A helix that mixes leucines and alanines with small polar side chains, then runs out into a charged arginine, poses a mixed chemical problem. A binder has to cover the greasy surface while leaving the polar groups with partners, either its own or water. The target here, a bacterial helix-hairpin-helix domain-containing protein, presented such a site to an antibody Fv. All structures and outcomes below were computed, with effects on binding inferred from models of the complex and never measured.

The target sequence: MPFSTTERQALLSLKGVGPKVIERLEQLGFHSLADLKNSTVDDITQQAASMVGSTCWKNSPQAKAAIANVLALASTLSLR

The starting Fv: VH: QVQLQESGPGLVKPSQTLSLTCSFSGFSLTTPYLAVGWIRQPSGKGLEWLAYITRNGSTRYNPSLKSRLTISKDTSKNQVSLKITSVTAADTAVYFCARIALASFDYWGQGTLVTVSS VL: DIQMTQSTSSLSASVGDRVTITCRASQRISKSVAWYQQKPGKAVKLLIYYASVLQSGVPSRFSGSGSGTDYTLTISSLQQEDFATYFCQQADSYYITFGQGTKLEIK

Structure prediction before any mutation:
């Protein structure tokens, strides 16, 4: 269940967010920006680390910053 | 580079309608998840959000002022306009327009002073 | 309607000090909190968005934190150019509100 074309284009425009970040979010069960509204950076990076069997996602400042940008984009939905 | 600039009348008499225009460059409202909003600041006081408009034409207004506010856009001119009806001295302030991205005002105009006086 | 309260209206500090400015929401909110710097004669500048993400071009001595109702802006080593007024802002709902502002002055 991929993100919509519009949401995917918006996600790809964010600093640090490429196809791999989007793939990880989809693998974690996030299929829309609305699905992300109540998530935290720590929860997502810990879940991604557990899924791939590596602490790289949990410990990476770059991964944390990318996820923070994703969550900031999702928070924009509350302005609609 | 992103720029916004406000224009307005400078002086408005009580009970009249205040009209403001925000002209911007370096982006357009065709991009999803962008908006343009208005904020005002009376002399020596804090910031008060007034309204915003999205690319789809959705509008939101400060509920304390909603009955007097109208925000509109002209996408082809890269302009957003705000009208405030029935002005009083309490509407005297510097008026800013700003772009909204990621739920924040990331670029602001310099502001334009509007004085309501007889 | 969500109110944002900056209980300190003015704060005196010296160059080199660590400064913390606080903002409290009237109810629990998401991290859609931003911090702005305002100086006379200059455009308002976004410093921090999403409670803790540093805006591009903002010095790393600025940081933001918080969750729930309590949010903070920290300047780790105050510089001469940091004397300004600072506002918090929330956008958790359809409506946007600002704190009252905190003026940071030279001691």
């Amino acid at each position: 269940m991929p993100f919509s074309t519009t949401e995917r284009q918006a996600l790809l425009s964010l600093k640090g967010v490429g196809p791999k970040v989007i793939e990880r979010l989809e693998q974690l069960g996030f299929h829309s920006l609305a699905d992300l509204k109540n998530s935290t950076v720590d929860d997502i990076t810990q879940q991604a680390a557990s899924m791939v069997g590596s602490t790289c996602w949990k410990n990476s400042p770059q991964a944390k910053a990318a996820i923070a940008n994703v969550l900031a984009l999702a928070s924009t939905l509350s302005l609609r | 580079q992103v720029q916004l600039q406000e224009s307005g009348p400078g002086l408005v008499k009580p009970s009249q309608t205040l009209s403001l225009t925000c002209s911007f460059s370096g982006f357009s409202l065709t991009t999803p998840y962008l908006a343009v909003g208005w904020i005002r600041q009376p002399s020596g006081k804090g910031l008060e959000w007034l309204a915003y408009i999205t690319r789809n034409g959705s509008t939101r207004y400060n509920p304390s002022l909603k009955s007097r506010l109208t925000i509109s856009k002209d996408t082809s001119k890269n302009q957003v306009s705000l009208k405030i009806t029935s002005v009083t001295a309490a509407d005297t302030a510097v008026y800013f327009c700003a772009r909204i991205a990621l739920a924040s005002f990331d670029y602001w105009g310099q502001g334009t002073l509007v004085t309501v006086s007889s | 309607d969500i109110q944002m309260t900056q209980s300190t209206s003015s704060l005196s500090a010296s160059v080199g000090d660590r400064v913390t400015i606080t903002c409290r929401a009237s109810q629990r909110i998401s991290k859609s909190v931003a911090w702005y710097q305002q100086k006379p004669g200059k455009a308002v500048k976004l410093l921090i968005y999403y409670a803790s993400v540093l805006q591009s071009g903002v010095p790393s001595r600025f940081s933001g934190s918080g969750s729930g109702t309590d949010y903070t802006l920290t300047i780790s080593s105050l510089q001469q150019e940091d004397f300004a007024t600072y506002f918090c802002q929330q956008a958790d709902s359809y409506y946007i509100t600002f704190g009252q502002g905190t003026k940071l002055e030279i001691k």

Residues are numbered sequentially along each chain, with no antibody numbering scheme. Each variant was made from, and compared with, the best design up to that point, called the reference.

In the starting model, VH Leu102 rested on target Leu14, Ala72 and Leu73, VH Tyr33 covered a neighbouring patch, and VH Pro32 met target Thr6. VL Tyr49, Tyr50 and Ser32 lined the target's last helix. VH Tyr52 and Arg60, together with CDR-L3, gathered around the end of the target chain.

The first variant, VH Y52R/I100L/L102W, was expected to reduce affinity sharply. In the reference, VH Tyr52 lay against target Leu79 and hydrogen-bonded to its backbone, VH Ile100 grazed the same leucine, and VH Leu102 occupied its hydrophobic patch. The variant could not be placed reliably on the target, so its contacts are unknown. Losing the tyrosine or crowding the patch with tryptophan could each have hurt.

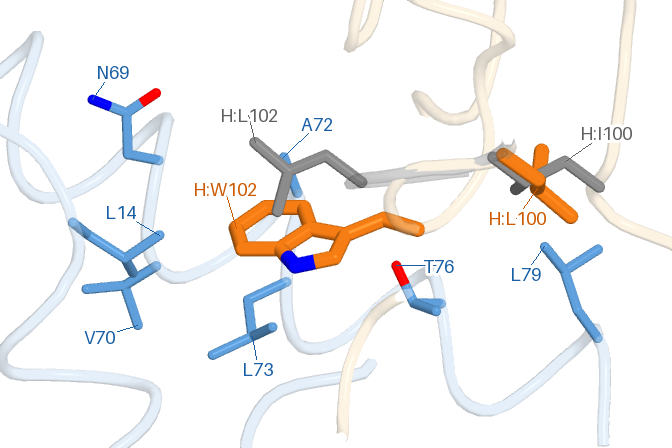
VH L102W and I100L overlaid on the reference pose near target Leu14, Ala72, Leu73 and Leu79, with old side chains in gray, new ones in orange and target residues in blue. Here and below, any dashes link polar atoms that lie close in one sampled model; the description keeps to bonds found in a majority of the models.

VL Y49S/D92I/S93G also brought a large drop in predicted affinity. VL Tyr49, a framework residue, had hydrogen-bonded to target Asn69 and covered Ala72, whereas the two CDR-L3 residues only brushed the target. No dependable binding geometry emerged. Serine is too short to replace a tyrosine's reach, making Y49S a plausible culprit, though it was not tested alone.

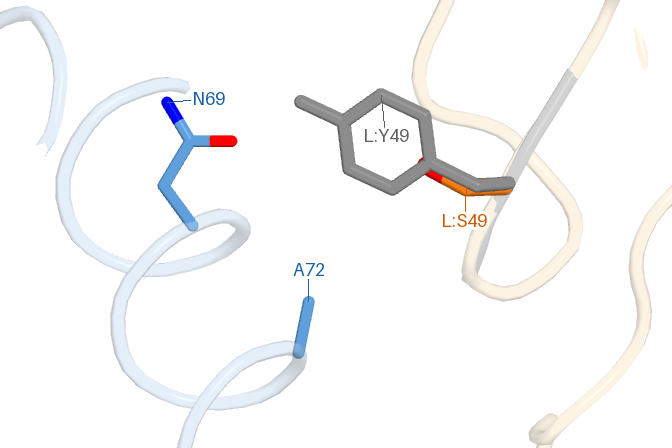
VL Y49S on the reference pose, beside target Asn69 and Ala72.

On its own, VH R60W was expected to reduce affinity greatly. The arginine had donated a hydrogen bond to the backbone of target Arg80, and with tryptophan the model failed to settle on a convincing complex. A flexible, positively charged donor probably suited the oxygens at the target's chain end better than a rigid ring.

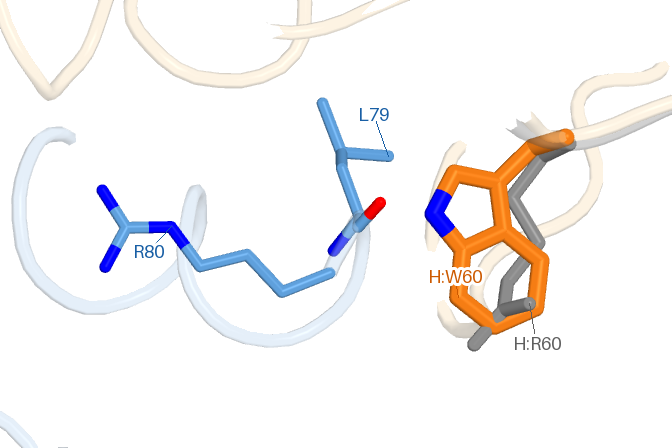
VH R60W superimposed on the reference, with target Leu79 and Arg80.

For VH Y33R/A103P with VL D92T, the prediction was much weaker binding. VH Tyr33 had spanned target Ala10, Leu33, Leu73 and Arg80, while the other two positions made only glancing contact. The variant's placement was uncertain. Putting a charge on a mostly nonpolar patch may have been costly, but the proline could also have distorted CDR-H3.

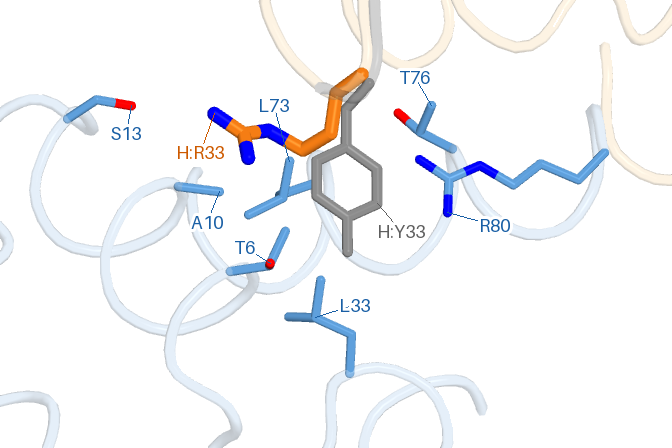
VH Y33R in the reference pose, among target Ala10, Leu33, Leu73 and Arg80.

Combining VH R60D with VL Y49W/A91M was expected to reduce affinity steeply. Each original residue had made a hydrogen bond: VH Arg60 to the backbone of target Arg80, VL Tyr49 to target Asn69, and VL Ala91, through its backbone, to target Ser78. With no trustworthy model of the new complex, the charge reversal cannot be separated from the added bulk.

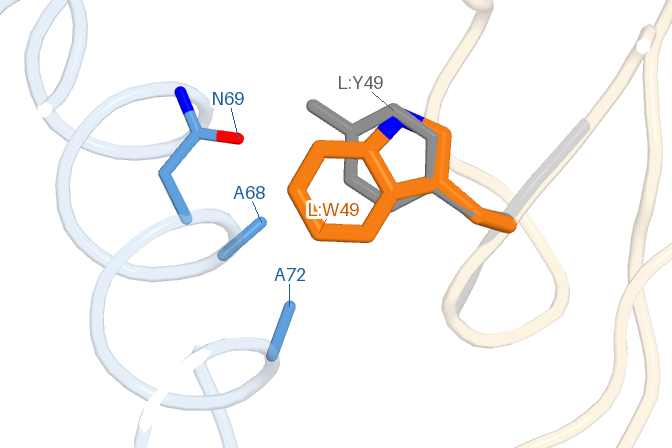
VL Y49W laid over the reference, next to target Ala68, Asn69 and Ala72.

Predicted affinity fell a long way with VL S32D. The serine had hydrogen-bonded to target Ser75, and the aspartate variant yielded no clear binding arrangement. Aspartate can accept a hydrogen bond, but it normally cannot donate one and is costly to strip of water, which may explain the poor fit.

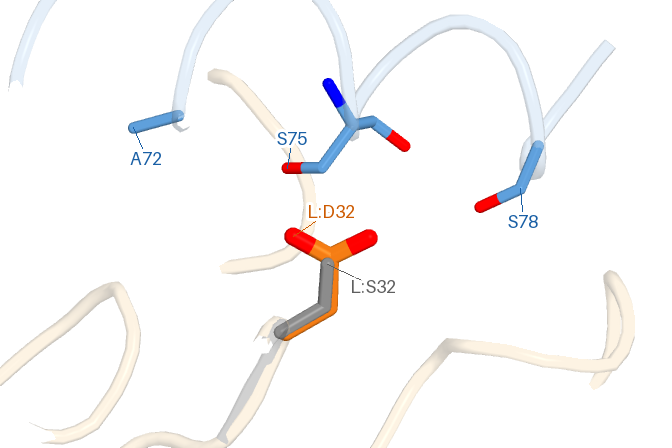
VL S32D on the reference pose, facing target Ala72, Ser75 and Ser78.

VH N56D with VL D92S/S93N was expected to enhance affinity substantially. VH Asn56 had made no lasting contact, but the aspartate formed a salt bridge with target Arg80. The VL positions stayed at the fringe, 92 near target Ser78 and 93 near Ser78 and Leu79. The new charge pair is the most visible explanation, although no variant isolated it. All three edits were carried forward in the new reference.

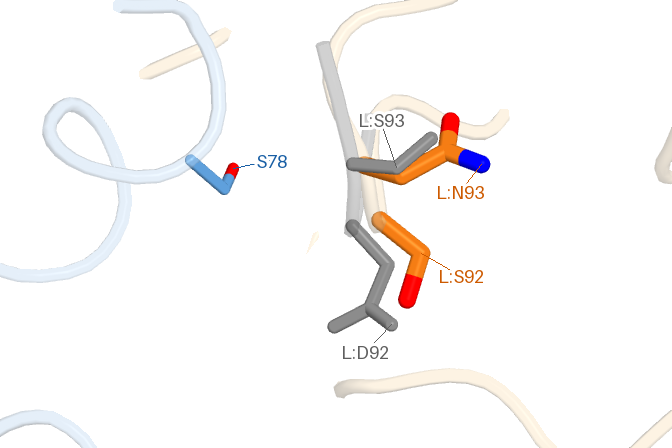
VL D92S and S93N beside target Ser78.

VL A91V left predicted affinity about where it was. The alanine's backbone hydrogen bond to target Ser78 gave way to nonpolar contact between the valine and target Leu79. The exchange appears to have been roughly even, and the reference kept its alanine.

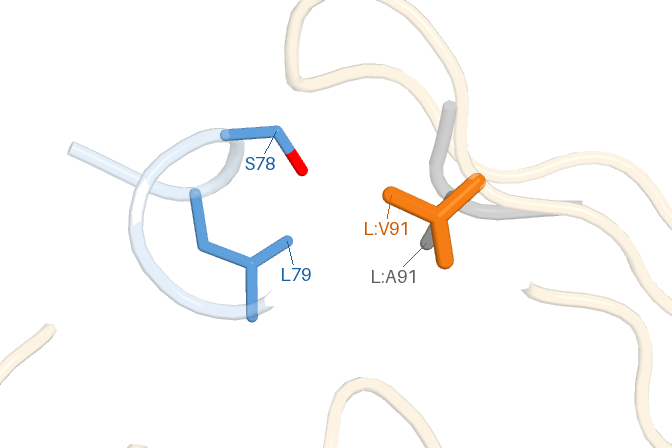
VL A91V with target Ser78 and Leu79.

Little change in affinity was expected from VL N93L either, and it was not kept. Leucine, like asparagine, only skimmed target Ser78 and Leu79. Elsewhere, the backbone of VL Ser92 gained a hydrogen bond to target Ser78, VL Tyr94 lost its backbone bond to that residue, and VH Asp56 lost its salt bridge. These contacts do not readily explain a neutral result, and they caution against crediting the earlier gain wholly to the bridge.

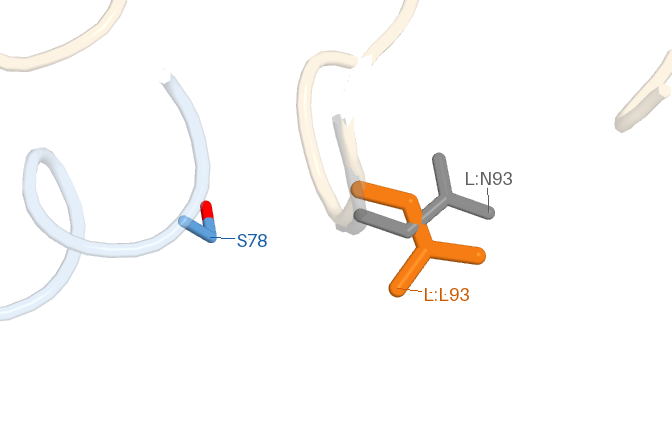
VL N93L near target Ser78.

VH A101P with VL A91S/Y94S was expected to reduce affinity severely. In the reference, VL Tyr94 lay across target Ser78, Leu79 and Arg80, and both it and VL Ala91 bonded to Ser78 through their backbones. VH Ala101 had no consistent contact. The variant could not be positioned with confidence, perhaps because it lacked the aromatic ring or because proline reshaped the loop beside VH Leu102.

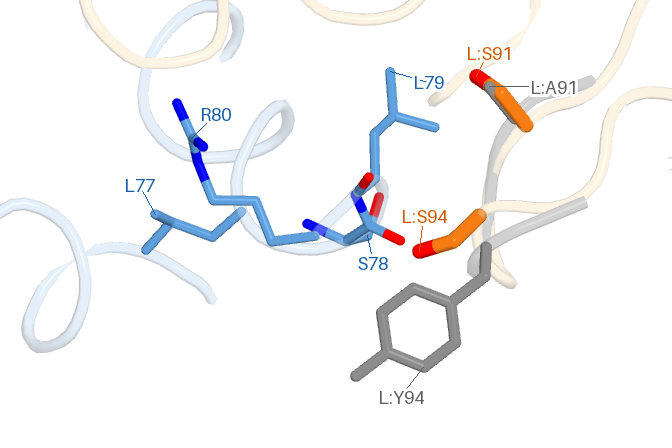
VL Y94S and A91S overlaid on the reference, along target Leu77, Ser78, Leu79 and Arg80.

The single edit VH L102V caused a large loss of predicted affinity. Leucine had reached target Leu14, Ala72 and Leu73, while valine gave no reliable complex. Valine is also hydrophobic, but it is shorter and branches closer to the backbone, so it probably could not fill the same space.

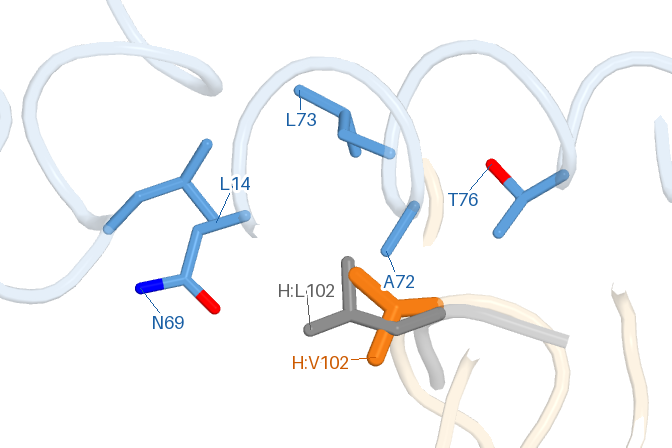
VH L102V among target Leu14, Ala72, Leu73 and Thr76.

With VL S32L, binding was expected to weaken considerably. Leucine still touched target Ser75 but could not hydrogen-bond to it. Other contacts vanished too: VH Arg60's bond to the backbone of target Arg80, VL Tyr49's contact with target Ala72, and VL Tyr94's backbone bond to target Ser78. Such scattered losses suggest that the larger side chain nudged the helix out of position.

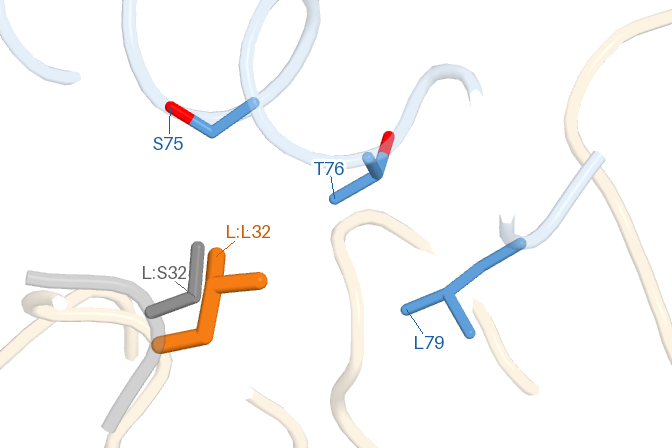
VL S32L beside target Ser75, Thr76 and Leu79.

VH S58T was expected to enhance affinity. The serine had no persistent contact, whereas threonine leaned against target Arg80, which in turn lost its contact with VL Tyr94. Threonine keeps the hydroxyl and adds a methyl group, a likely match for the nonpolar stretch of an arginine side chain. This variant became the reference.

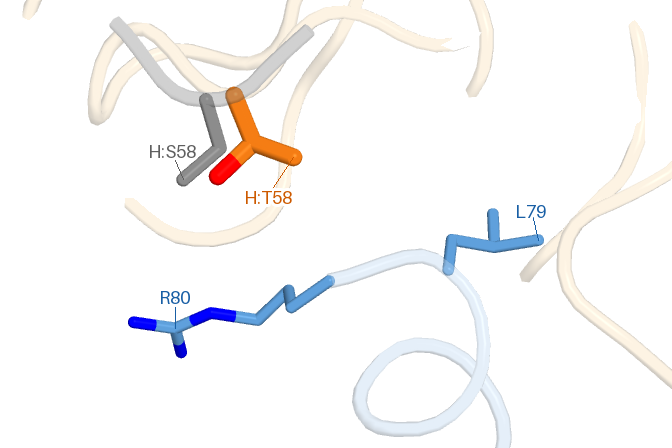
VH S58T with target Leu79 and Arg80.

VH L102I lowered predicted affinity markedly. Isoleucine kept the contact with target Ala72 and picked up Thr76, but no longer reached Leu14 or Leu73. An added contact between VL Tyr94 and target Ser78 evidently did not compensate. Since leucine and isoleucine are isomers, shape seems to have mattered here, and isoleucine shares valine's early branch.

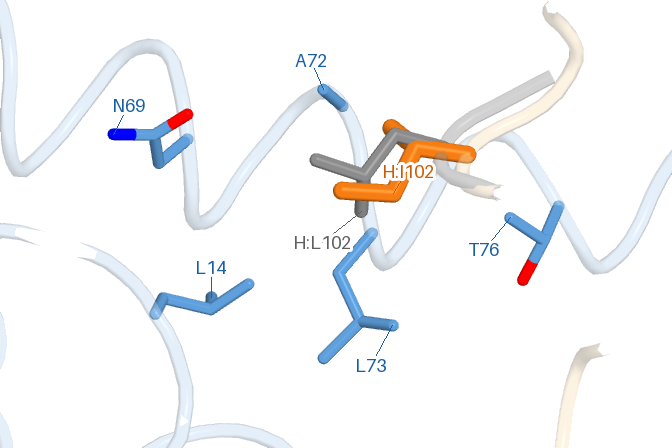
VH L102I surrounded by target Leu14, Ala72, Leu73 and Thr76.

VL S92L was expected to reduce affinity by a wide margin. Where serine had only grazed target Ser78, leucine's backbone hydrogen-bonded to it, and VH Pro32 gained contact with target Gln9. However, the VH Asp56 salt bridge and the bond from VL Ser32 to target Ser75 both disappeared. Extra bulk at this edge may have shifted the binder away from those polar partners.

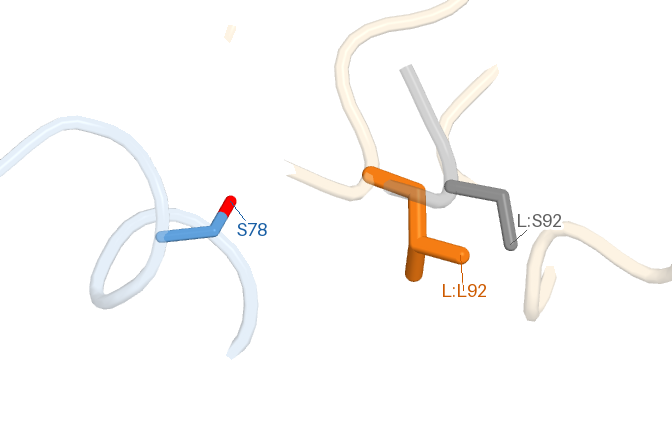
VL S92L next to target Ser78.

For VL S32M, the model pointed to far weaker binding. Methionine lay against target Ser75 and Thr76 in place of the serine's hydrogen bond, and VL Tyr49 lost contact with target Ala72. Charged, branched and flexible replacements had now all fared badly, suggesting that the position suited a small, neutral hydroxyl.

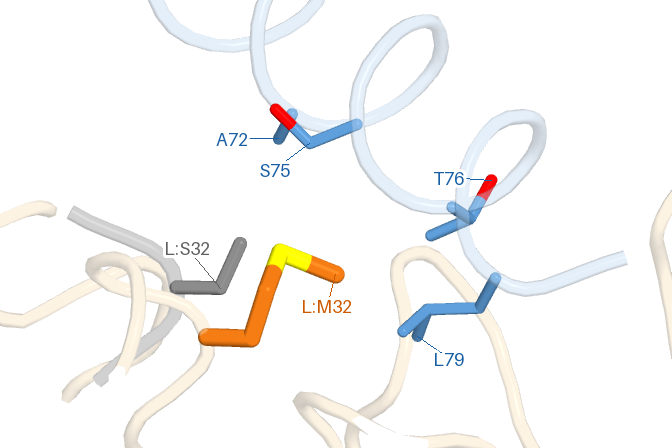
VL S32M facing target Ala72, Ser75, Thr76 and Leu79.

VH R55D was expected to enhance affinity, and it was carried forward. Neither arginine nor aspartate made a stable contact with the target, so direct interactions do not explain the gain. One possibility is electrostatic: a more negative CDR-H2 may have been a better neighbour for target Arg80.

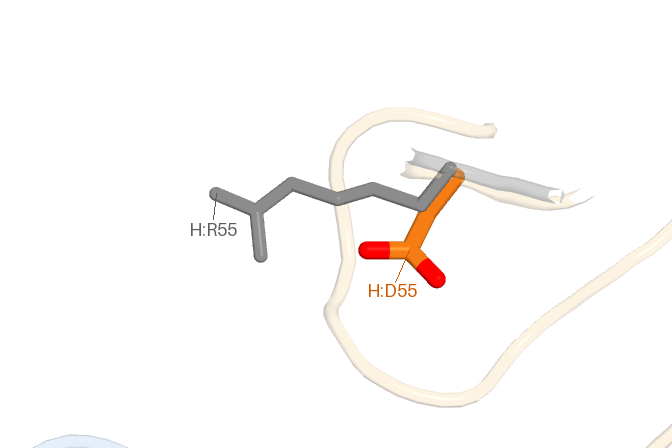
VH R55D, with no target residue close enough to be drawn.

That variant was the best overall. It carried VH R55D/N56D/S58T and VL D92S/S93N, had a confidently modelled interface, and was expected to bind far more strongly than the start.

Its sequence: VH: QVQLQESGPGLVKPSQTLSLTCSFSGFSLTTPYLAVGWIRQPSGKGLEWLAYITDDGTTRYNPSLKSRLTISKDTSKNQVSLKITSVTAADTAVYFCARIALASFDYWGQGTLVTVSS VL: DIQMTQSTSSLSASVGDRVTITCRASQRISKSVAWYQQKPGKAVKLLIYYASVLQSGVPSRFSGSGSGTDYTLTISSLQQEDFATYFCQQASNYYITFGQGTKLEIK

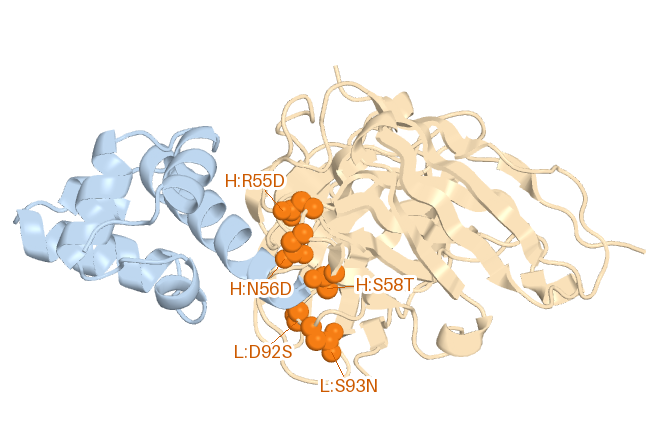
The whole final complex, with the target in pale blue, the binder in pale orange and the side chains that differ from the start as orange spheres.

Taken together, the predictions favored a closely fitted hydrophobic centre. They preferred leucine at VH 102 against target Leu14, Ala72 and Leu73, with neither valine nor isoleucine an adequate substitute. Around it, the best design kept tyrosines: VH Tyr33 on target Ala10, Leu33 and Leu73, VL Tyr49 and Tyr50 along the helix near Ala72, and VH Tyr52 and VL Tyr94 on target Leu79. None was changed alone, so their individual worth remains uncertain.

For the polar groups, the predictions favored a small serine at VL 32 to bond with target Ser75, and a tailored setting for target Arg80: arginine at VH 60 for its backbone, aspartate at VH 56 for its charge and threonine at VH 58 alongside, with another aspartate at VH 55 outside direct contact. Valine at VL 91 and leucine at VL 93 were tolerated. The changes to avoid, by these models, were early branching at VH 102, bulk or negative charge at VL 32, tryptophan at VH 60 and leucine at VL 92.